The binder covered a broad surface of a SET domain-containing protein from Candidatus Kaiserbacteria. On one side lay a partly helical stretch rich in charged side chains, and on the other a strand offering hydrophobic side chains and backbone groups free to hydrogen bond. All structures and outcomes here were predicted by computation, and none came from an assay.

Target sequence: MSNGTEKVGPQKEGVGEEVEIKDSAIEGRGVFATRDFHIGETVFVWDTSHEVNENAVKTLPAEDARYLTRHNGKYFLMPEPMRYMNHSCEANTRPENGKDVATREIKAGEEITSDYRPQLLKGERLVCSCGTLSCQGFIIGIAD

Starting minibinder, 71 residues: RLYHPISKKSFEKARRFILADPEATILAETDDAMIYREGGFNYIVARDSKGGYFSMPLNEDMAKVQIRLLQ

Folding the sequences together gives this model.
Amino acid sequence: MSNGTEKVGPQKEGVGEEVEIKDSAIEGRGVFATRDFHIGETVFVWDTSHEVNENAVKTLPAEDARYLTRHNGKYFLMPEPMRYMNHSCEANTRPENGKDVATREIKAGEEITSDYRPQLLKGERLVCSCGTLSCQGFIIGIAD
Amino acid sequence: RLYHPISKKSFEKARRFILADPEATILAETDDAMIYREGGFNYIVARDSKGGYFSMPLNEDMAKVQIRLLQ
Repeated sequence: MSNGTEKVGPQKEGVGEEVEIKDSAIEGRGVFATRDFHIGETVFVWDTSHEVNENAVKTLPAEDARYLTRHNGKYFLMPEPMRYMNHSCEANTRPENGKDVATREIKAGEEITSDYRPQLLKGERLVCSCGTLSCQGFIIGIAD
Repeated sequence: RLYHPISKKSFEKARRFILADPEATILAETDDAMIYREGGFNYIVARDSKGGYFSMPLNEDMAKVQIRLLQ
């Protein structure tokens, strides 16, 4: 009989062989590499099978949108483990054709982070506290 | 991801900056949340029910709903 000495079991249930979910120095939970990833390697293929109707999104309390992603004018509820990807202004992945692709070598044990800028419109300035040296306190949108 | 976690310090700093900014319009405010418009876009910075803080962009329909929820 297994004693539940690890109350973080749900995070382990969302862990694939190549990543795990742990507390993040950025904020909350984060996605961490369990092996090395090379530049250009795909970390996640986005699971867009759970579309959420726009009318439902606009009626949610803001905090209930925690795991929603806006993509191509639609909203998707992201599953584990990818839902825990944090933004960093010095991210080691970028979104590319529905994938999170490594932009540099990511070592085992390192947090895997995304660049949210392509998901924000030009002119949008979203408050950011990722803590990197290049962070100016905002994520500045670049999408047309 | 629409919901972007931020630190308490960043939340407090953002509120002070937004309140002092003549280019920003405050649409709604409580001790734990601020909904504002800047540069033609709407945003919320807030404390969630679990004690964390976040920022999120809001389209026009979402902003109306979030304002109502703070009242």

The binder's N-terminal segment reached across this surface, from target R66 and L68 to Y116 and L126. Its fourth and fifth strands met target A62 to R66 on one side and L121 to V127 on the other, while its second helix rested against target K58 to A62. Each mutant was built on the best design so far, called the working design, and compared with it.

## Mutant 1: positions 2 and 38

L2→A/E38→S scored below the starting design. Binder L2 had lain against target R70 and Y75, with a main-chain hydrogen bond to L68. Alanine kept none of this and only grazed target L120 and L126. Binder E38, in the third strand, had barely reached target R125, so the missing leucine seemed the likelier cause, although the mutations were not separated.

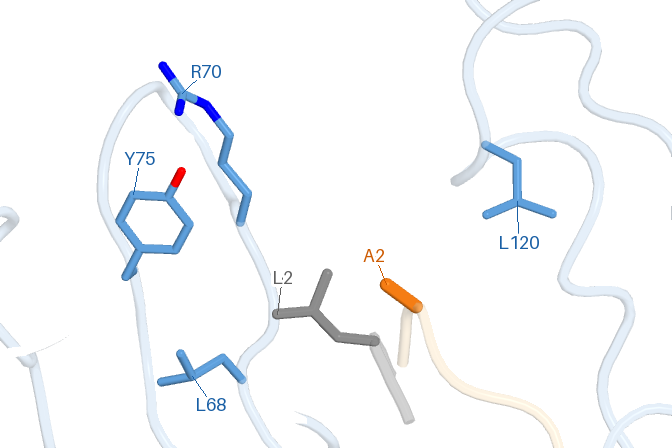
L2→A, with the old side chain in gray, the new one in orange, and target L68, R70, Y75 and L120 in blue. In every panel, a dashed line is a polar contact in that particular model; some don't hold up in repeat predictions, and the text doesn't count them.

## Mutant 2: position 48

With D48→Y, predicted affinity decreased sharply. The aspartate, on the binder's fourth strand, had formed a salt bridge with target R66. Tyrosine still touched target E63 and R66 but carried no charge, which suggested that aromatic bulk could not replace the ion pair.

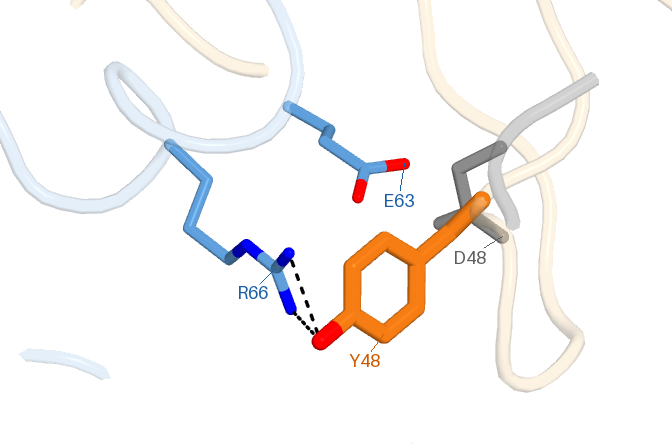
D48→Y beside target E63 and R66.

## Mutant 3: positions 4 and 5

H4→N/P5→N improved the modelled interface and became the working design. In the binder's first strand, H4 had contacted target H87, Y116, L126, C128 and I139. Asparagine kept L126 and I139 and added a hydrogen bond to the backbone of target V127. At binder position 5, proline's contact with target E27 gave way to a hydrogen bond with N86. The new polar bonds may have outweighed the lost packing, but neither mutation could be credited alone.

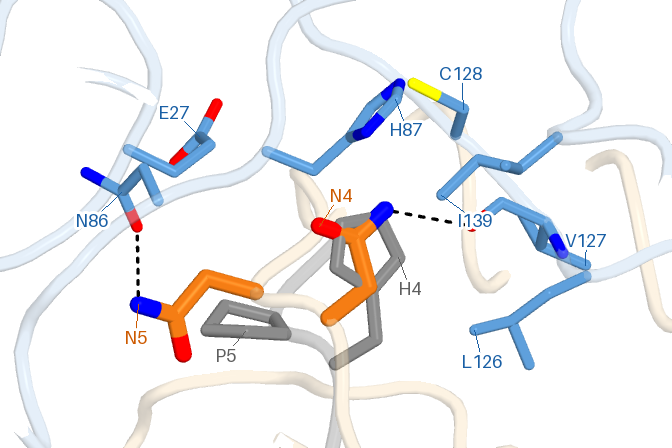
H4→N/P5→N among target E27, N86, L126, V127 and I139.

## Mutant 4: positions 38 and 69

E38→D/L69→F left predicted affinity essentially unchanged and was not kept. In the working design, binder E38 formed a salt bridge with target R125, which the shorter aspartate lost. On the binder's second helix, phenylalanine extended leucine's contact with target P61 to T59 and L60. Loss and gain may have cancelled, or both may have mattered little.

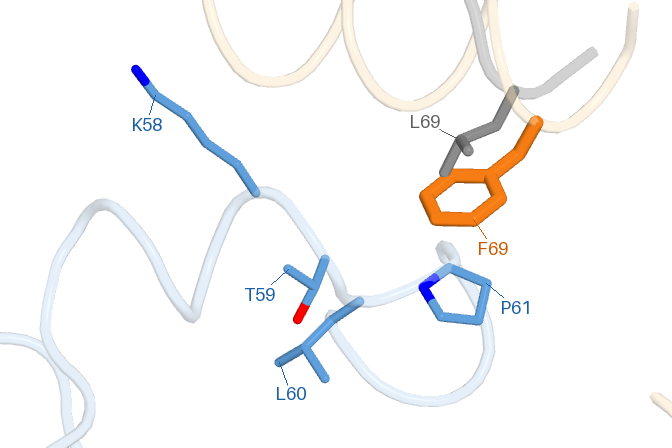
L69→F beside target K58, T59, L60 and P61.

## Mutant 5: positions 6 and 69

The modelled interface deteriorated markedly with I6→Q/L69→V. Binder I6, in a loop, had rested on target V127, whereas glutamine lay against target E27. The smaller valine at binder position 69 lost target P61, and the whole binder shifted. Giving up hydrophobic contacts on both sides of the site plausibly unseated it.

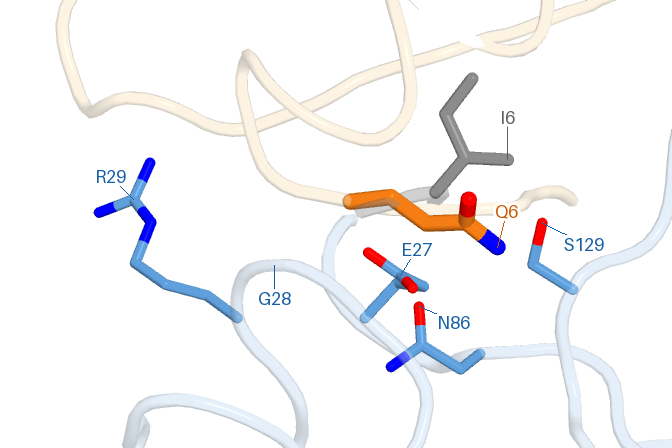
I6→Q near target E27, N86 and S129, with the old binder superimposed on the new pose.

## Mutant 6: positions 2, 44 and 56

L2→F/I44→L/M56→V scored far below the working design. Binder L2 had touched target L68, but phenylalanine settled against target R83 and Y116 as the binder moved. On the binder's strands, I44 had met target A62, and M56 had covered target A62, A65 and R66. Their replacements made only glancing contacts. All the new residues were hydrophobic, so shape was probably the difficulty.

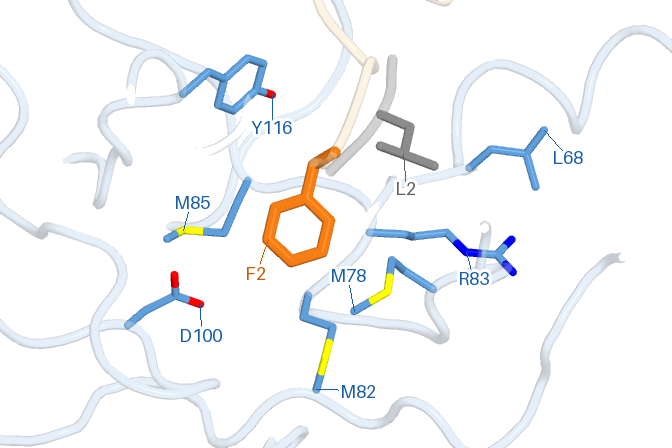
L2→F near target L68, R83 and Y116, with the old binder overlaid on the new pose.

## Mutant 7: position 17

F17→E increased predicted affinity and was carried forward. The phenylalanine, on the binder's first helix, had made no lasting contact, and glutamate only brushed target F138. Elsewhere, binder L2 gained contact with target Y116 and Q119. Direct contacts did not explain the gain, though longer-range attraction to target R125 was a possibility.

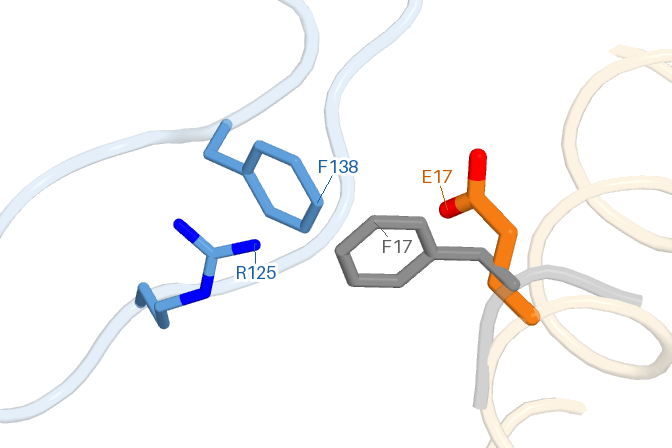
F17→E with target R125 and F138.

## Mutant 8: position 41

F41→Y scored about level with the working design, which was retained. On the binder's fourth strand, either ring lay against target L121, G123 and E124. Tyrosine added a hydrogen bond to the backbone of target K122. Such a bond can bring little when it merely replaces one to water.

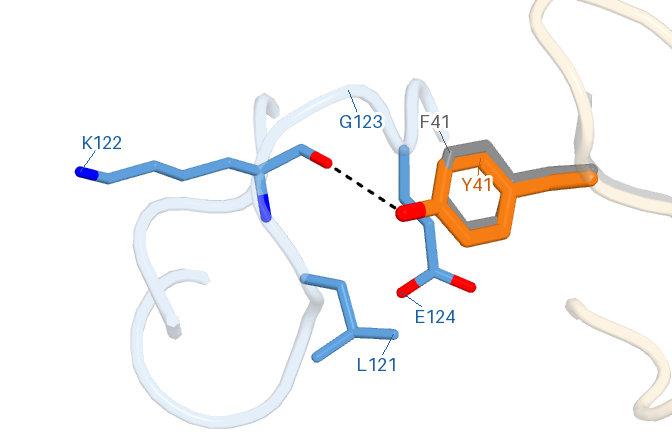
F41→Y against target L121, K122, G123 and E124.

## Mutant 9: positions 41 and 57

Predicted affinity held steady with F41→Y/P57→I, and the pair was not adopted. Tyrosine again bonded to target K122, though it lost L121. On the binder's fifth strand, proline had touched only target L126, while isoleucine also reached L120 and E124. Contacts were both gained and lost at the binder's N-terminus, so the wider packing may have been offset there.

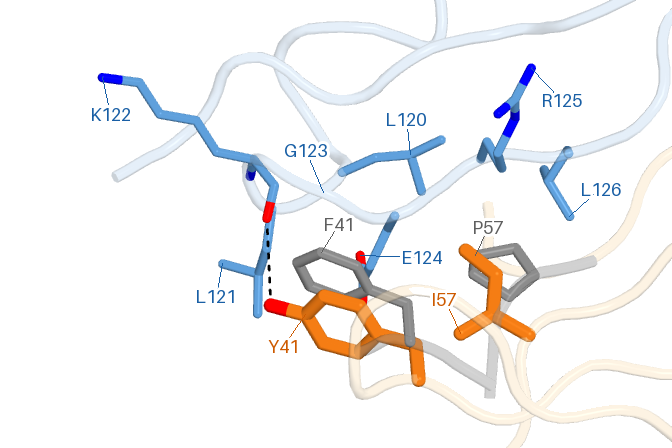
F41→Y/P57→I along target L120 to L126.

## Mutant 10: positions 50 and 57

K50→D/P57→I left the modelled interface about as good as before and was set aside. Isoleucine again spread from target L126 to L120 and E124. Binder K50, in a loop, had no stable partner, and aspartate scarcely reached target R66, apparently too peripheral for a useful ion pair.

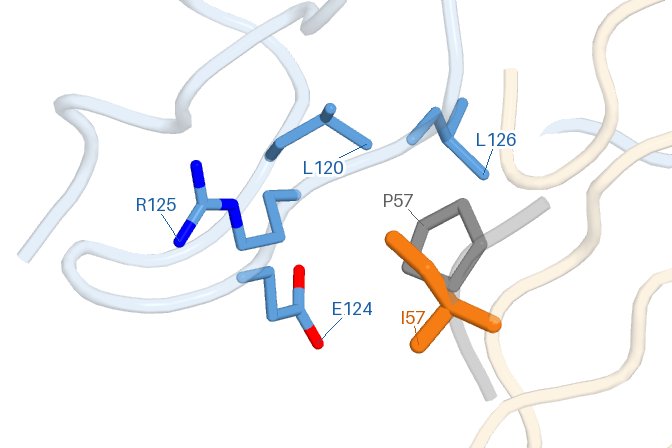
P57→I with target L120, E124, R125 and L126.

## Mutant 11: positions 41 and 50

F41→Y/K50→D made no appreciable difference to predicted affinity, so the working design stood. Tyrosine kept the ring's contacts and added its bond to target K122, while neither lysine nor aspartate at binder position 50 engaged the target. This loop seemed to tolerate either charge.

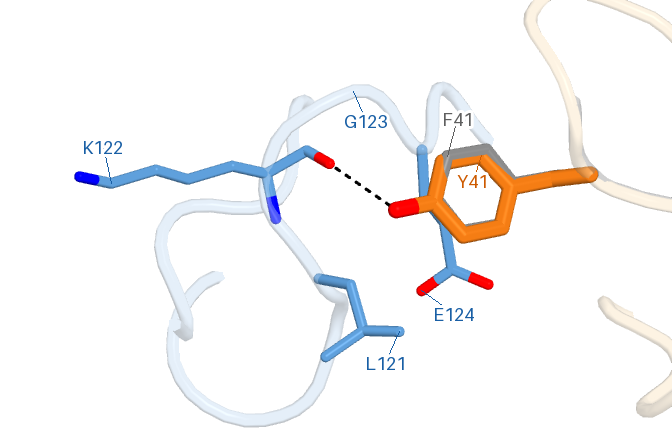
F41→Y beside the target loop from L121 to E124.

## Mutant 12: positions 41, 57 and 66

F41→Y/P57→I/Q66→K scored above the working design and replaced it. Binder Y41 and I57 made the same contacts as in mutant 9, which had brought no gain, so Q66→K made the difference in this background.

Glutamine, on the binder's second helix, had hydrogen bonded to the backbone of target L60 and A62, yet lysine made no persistent contact, leaving the gain unexplained locally. Binder L2 did recover its main-chain bond to target L68, so releasing the helix may have let the N-terminus settle better.

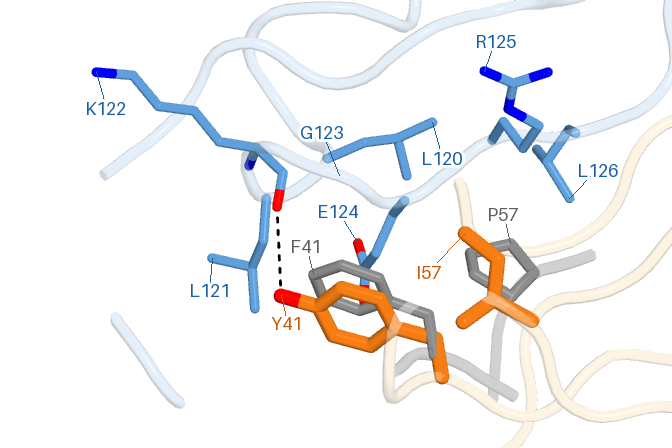
F41→Y/P57→I with target L120, K122, E124 and L126.

## Mutant 13: positions 3, 5 and 55

Predicted affinity decreased with Y3→F/N5→Q/S55→D. Binder position 3 still leaned on target R66, while glutamine at position 5 kept target E27 but lost asparagine's hydrogen bond to R66. Aspartate preserved serine's contacts with target L126 and V127, possibly at the cost of placing a charge against hydrophobic groups. Binder S7 and S10 also lost hydrogen bonds to target S129, so several causes were possible.

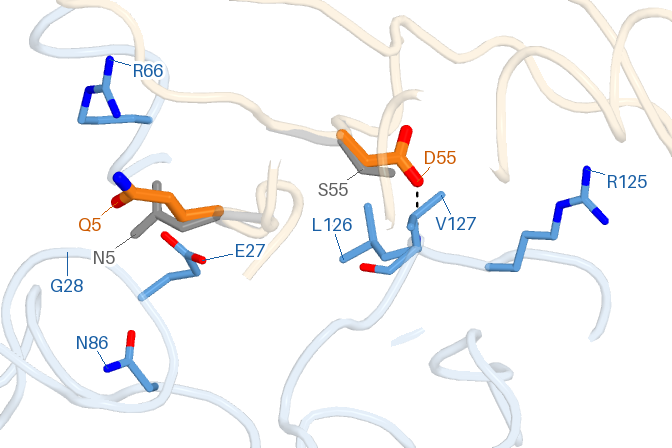
N5→Q/S55→D with target E27, R66, L126 and V127.

## Mutant 14: positions 17 and 56

E17→R/M56→I made the modelled interface deteriorate severely. Arginine reached target F138 more fully than glutamate had, but brought its positive charge close to target R125. Isoleucine kept methionine's contact with target A65. Repulsion was a reasonable explanation, despite a new salt bridge from binder E38 to target R125, although the branched isoleucine could also have contributed.

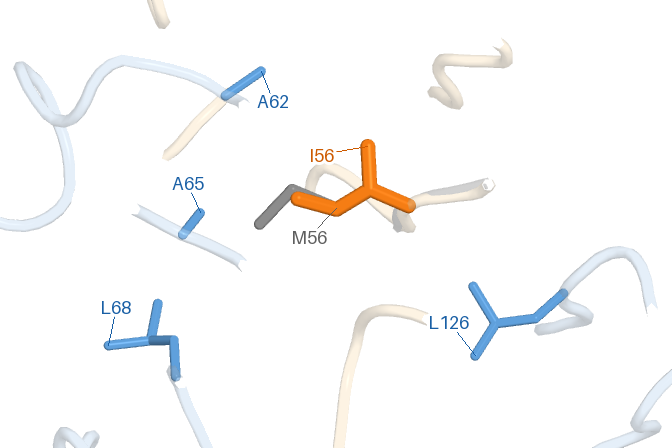
M56→I near target A62, A65, L68 and L126.

## Mutant 15: positions 2 and 17

A large decrease in predicted affinity followed L2→K/E17→L. Lysine formed a salt bridge with target E124, abandoning leucine's place against target L68, R70 and Y75 along with its main-chain bond. Leucine at binder position 17 removed the negative charge and the faint contact with target F138. The new ion pair apparently could not repay these losses.

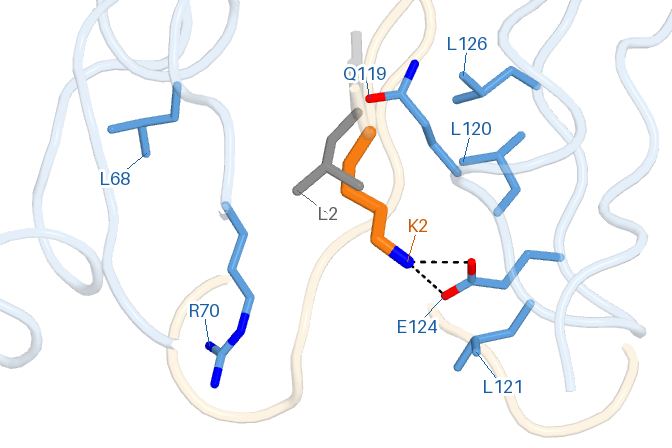
L2→K with target L68, R70, L120 and E124.

## Mutant 16: positions 55 and 57

S55→A/I57→F scored far below the working design. Alanine still touched target L126 and V127 but, lacking a hydroxyl, lost the hydrogen bond to the V127 backbone. Phenylalanine kept only target E124, giving up isoleucine's contacts with L120 and L126. Either the missing bond or a poorly fitting ring could have loosened the binder's fifth strand from the target.

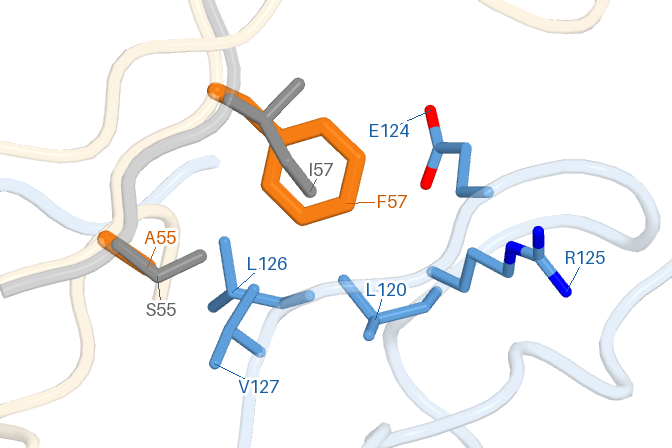
S55→A/I57→F against target L120, E124, L126 and V127.

## Mutant 17: positions 4 and 61

With N4→L/D61→A, the modelled interface deteriorated. Leucine added contacts with target H87, Y116 and C128, much like the original histidine, but lost asparagine's bond to the backbone of target V127. Alanine on the binder's second helix still touched target K58, now without a complementary charge. The polar interactions appeared to be worth more than the added packing.

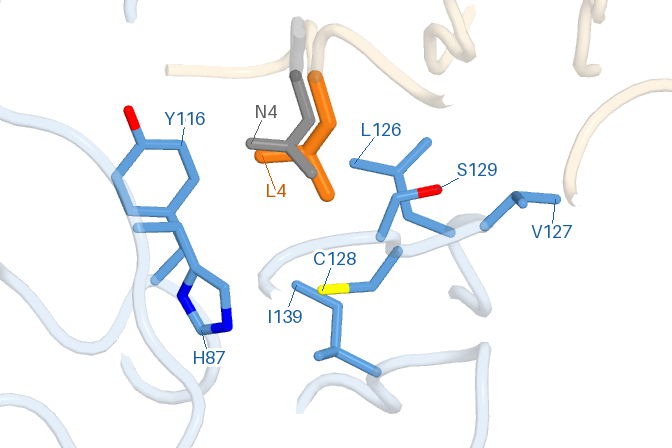
N4→L among target H87, Y116, L126, V127, C128 and I139.

## Mutant 18: positions 1, 2 and 45

R1→N/L2→N/V45→A decreased predicted affinity greatly. Binder R1 had hydrogen bonded to target R66, R83 and Q119, whereas asparagine kept only the contact with target Y116. At binder position 2, asparagine lost the main-chain bond to target L68 and barely met that patch. Binder V45 had only skimmed target V127 before alanine withdrew from it, so the N-terminal losses probably dominated.

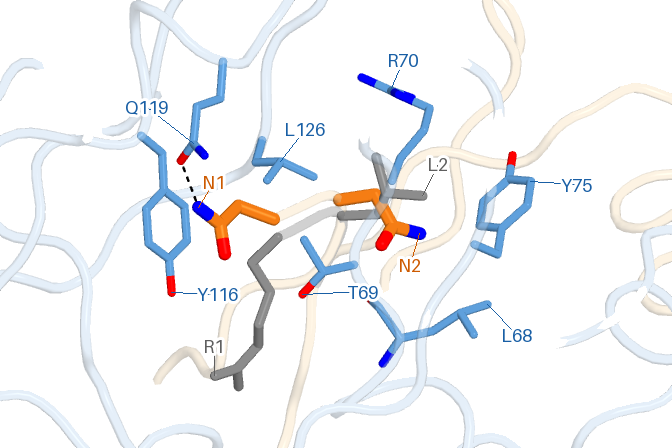
R1→N/L2→N with target L68, R70, Y75, Y116 and Q119.

## What the predictions favored

The best design was mutant 12, which carried H4→N/P5→N/F17→E/F41→Y/P57→I/Q66→K. It scored far above the starting design, and its interface was predicted with confidence.

Final sequence: RLYNNISKKSFEKARREILADPEATILAETDDAMIYREGGYNYIVARDSKGGYFSMILNEDMAKVKIRLLQ

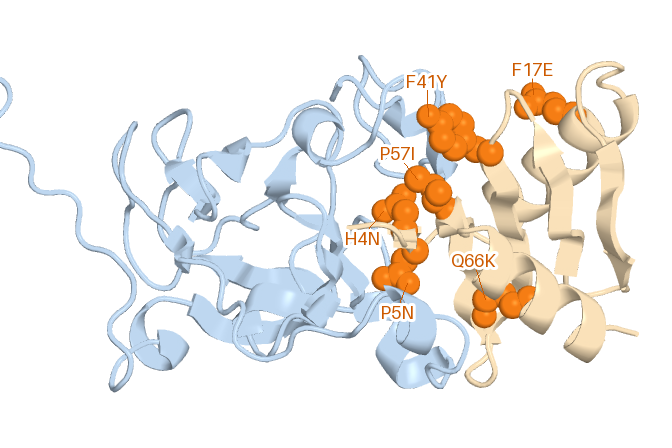
The final complex, with the target in pale blue, the binder in pale orange, and side chains that differed from the start as orange spheres.

The predictions favored a binder anchored at its N-terminus, with arginine at position 1 reaching target backbone groups and leucine at position 2 against target L68, R70 and Y75. Every mutant that replaced this leucine scored lower, though each carried other mutations too. Asparagines at binder positions 4 and 5 were favored as a pair.

Along the target strand from R125 to V127, the best design combined hydrogen bonds to the backbone, from binder N4, Y43 and S55, with aliphatic packing from binder I6 and I57. Acidic side chains were preferred at binder position 48, opposite target R66, and at binder position 17, near target R125. Lysine was favored over glutamine at binder position 66 alongside Y41 and I57, for no clear structural reason. Binder position 41 accepted phenylalanine or tyrosine, and position 50 accepted either charge.

The predictions argued most directly against trading the salt bridge to target R66 for an aromatic ring. Combined mutants also cautioned against a polar residue at binder position 6, a positive charge at 17, alanine or aspartate at 55, β-branching at 56 and a large ring at 57. Added contact alone often left predicted affinity unchanged, and it seldom made up for losing a well-placed leucine, hydrogen bond or charge.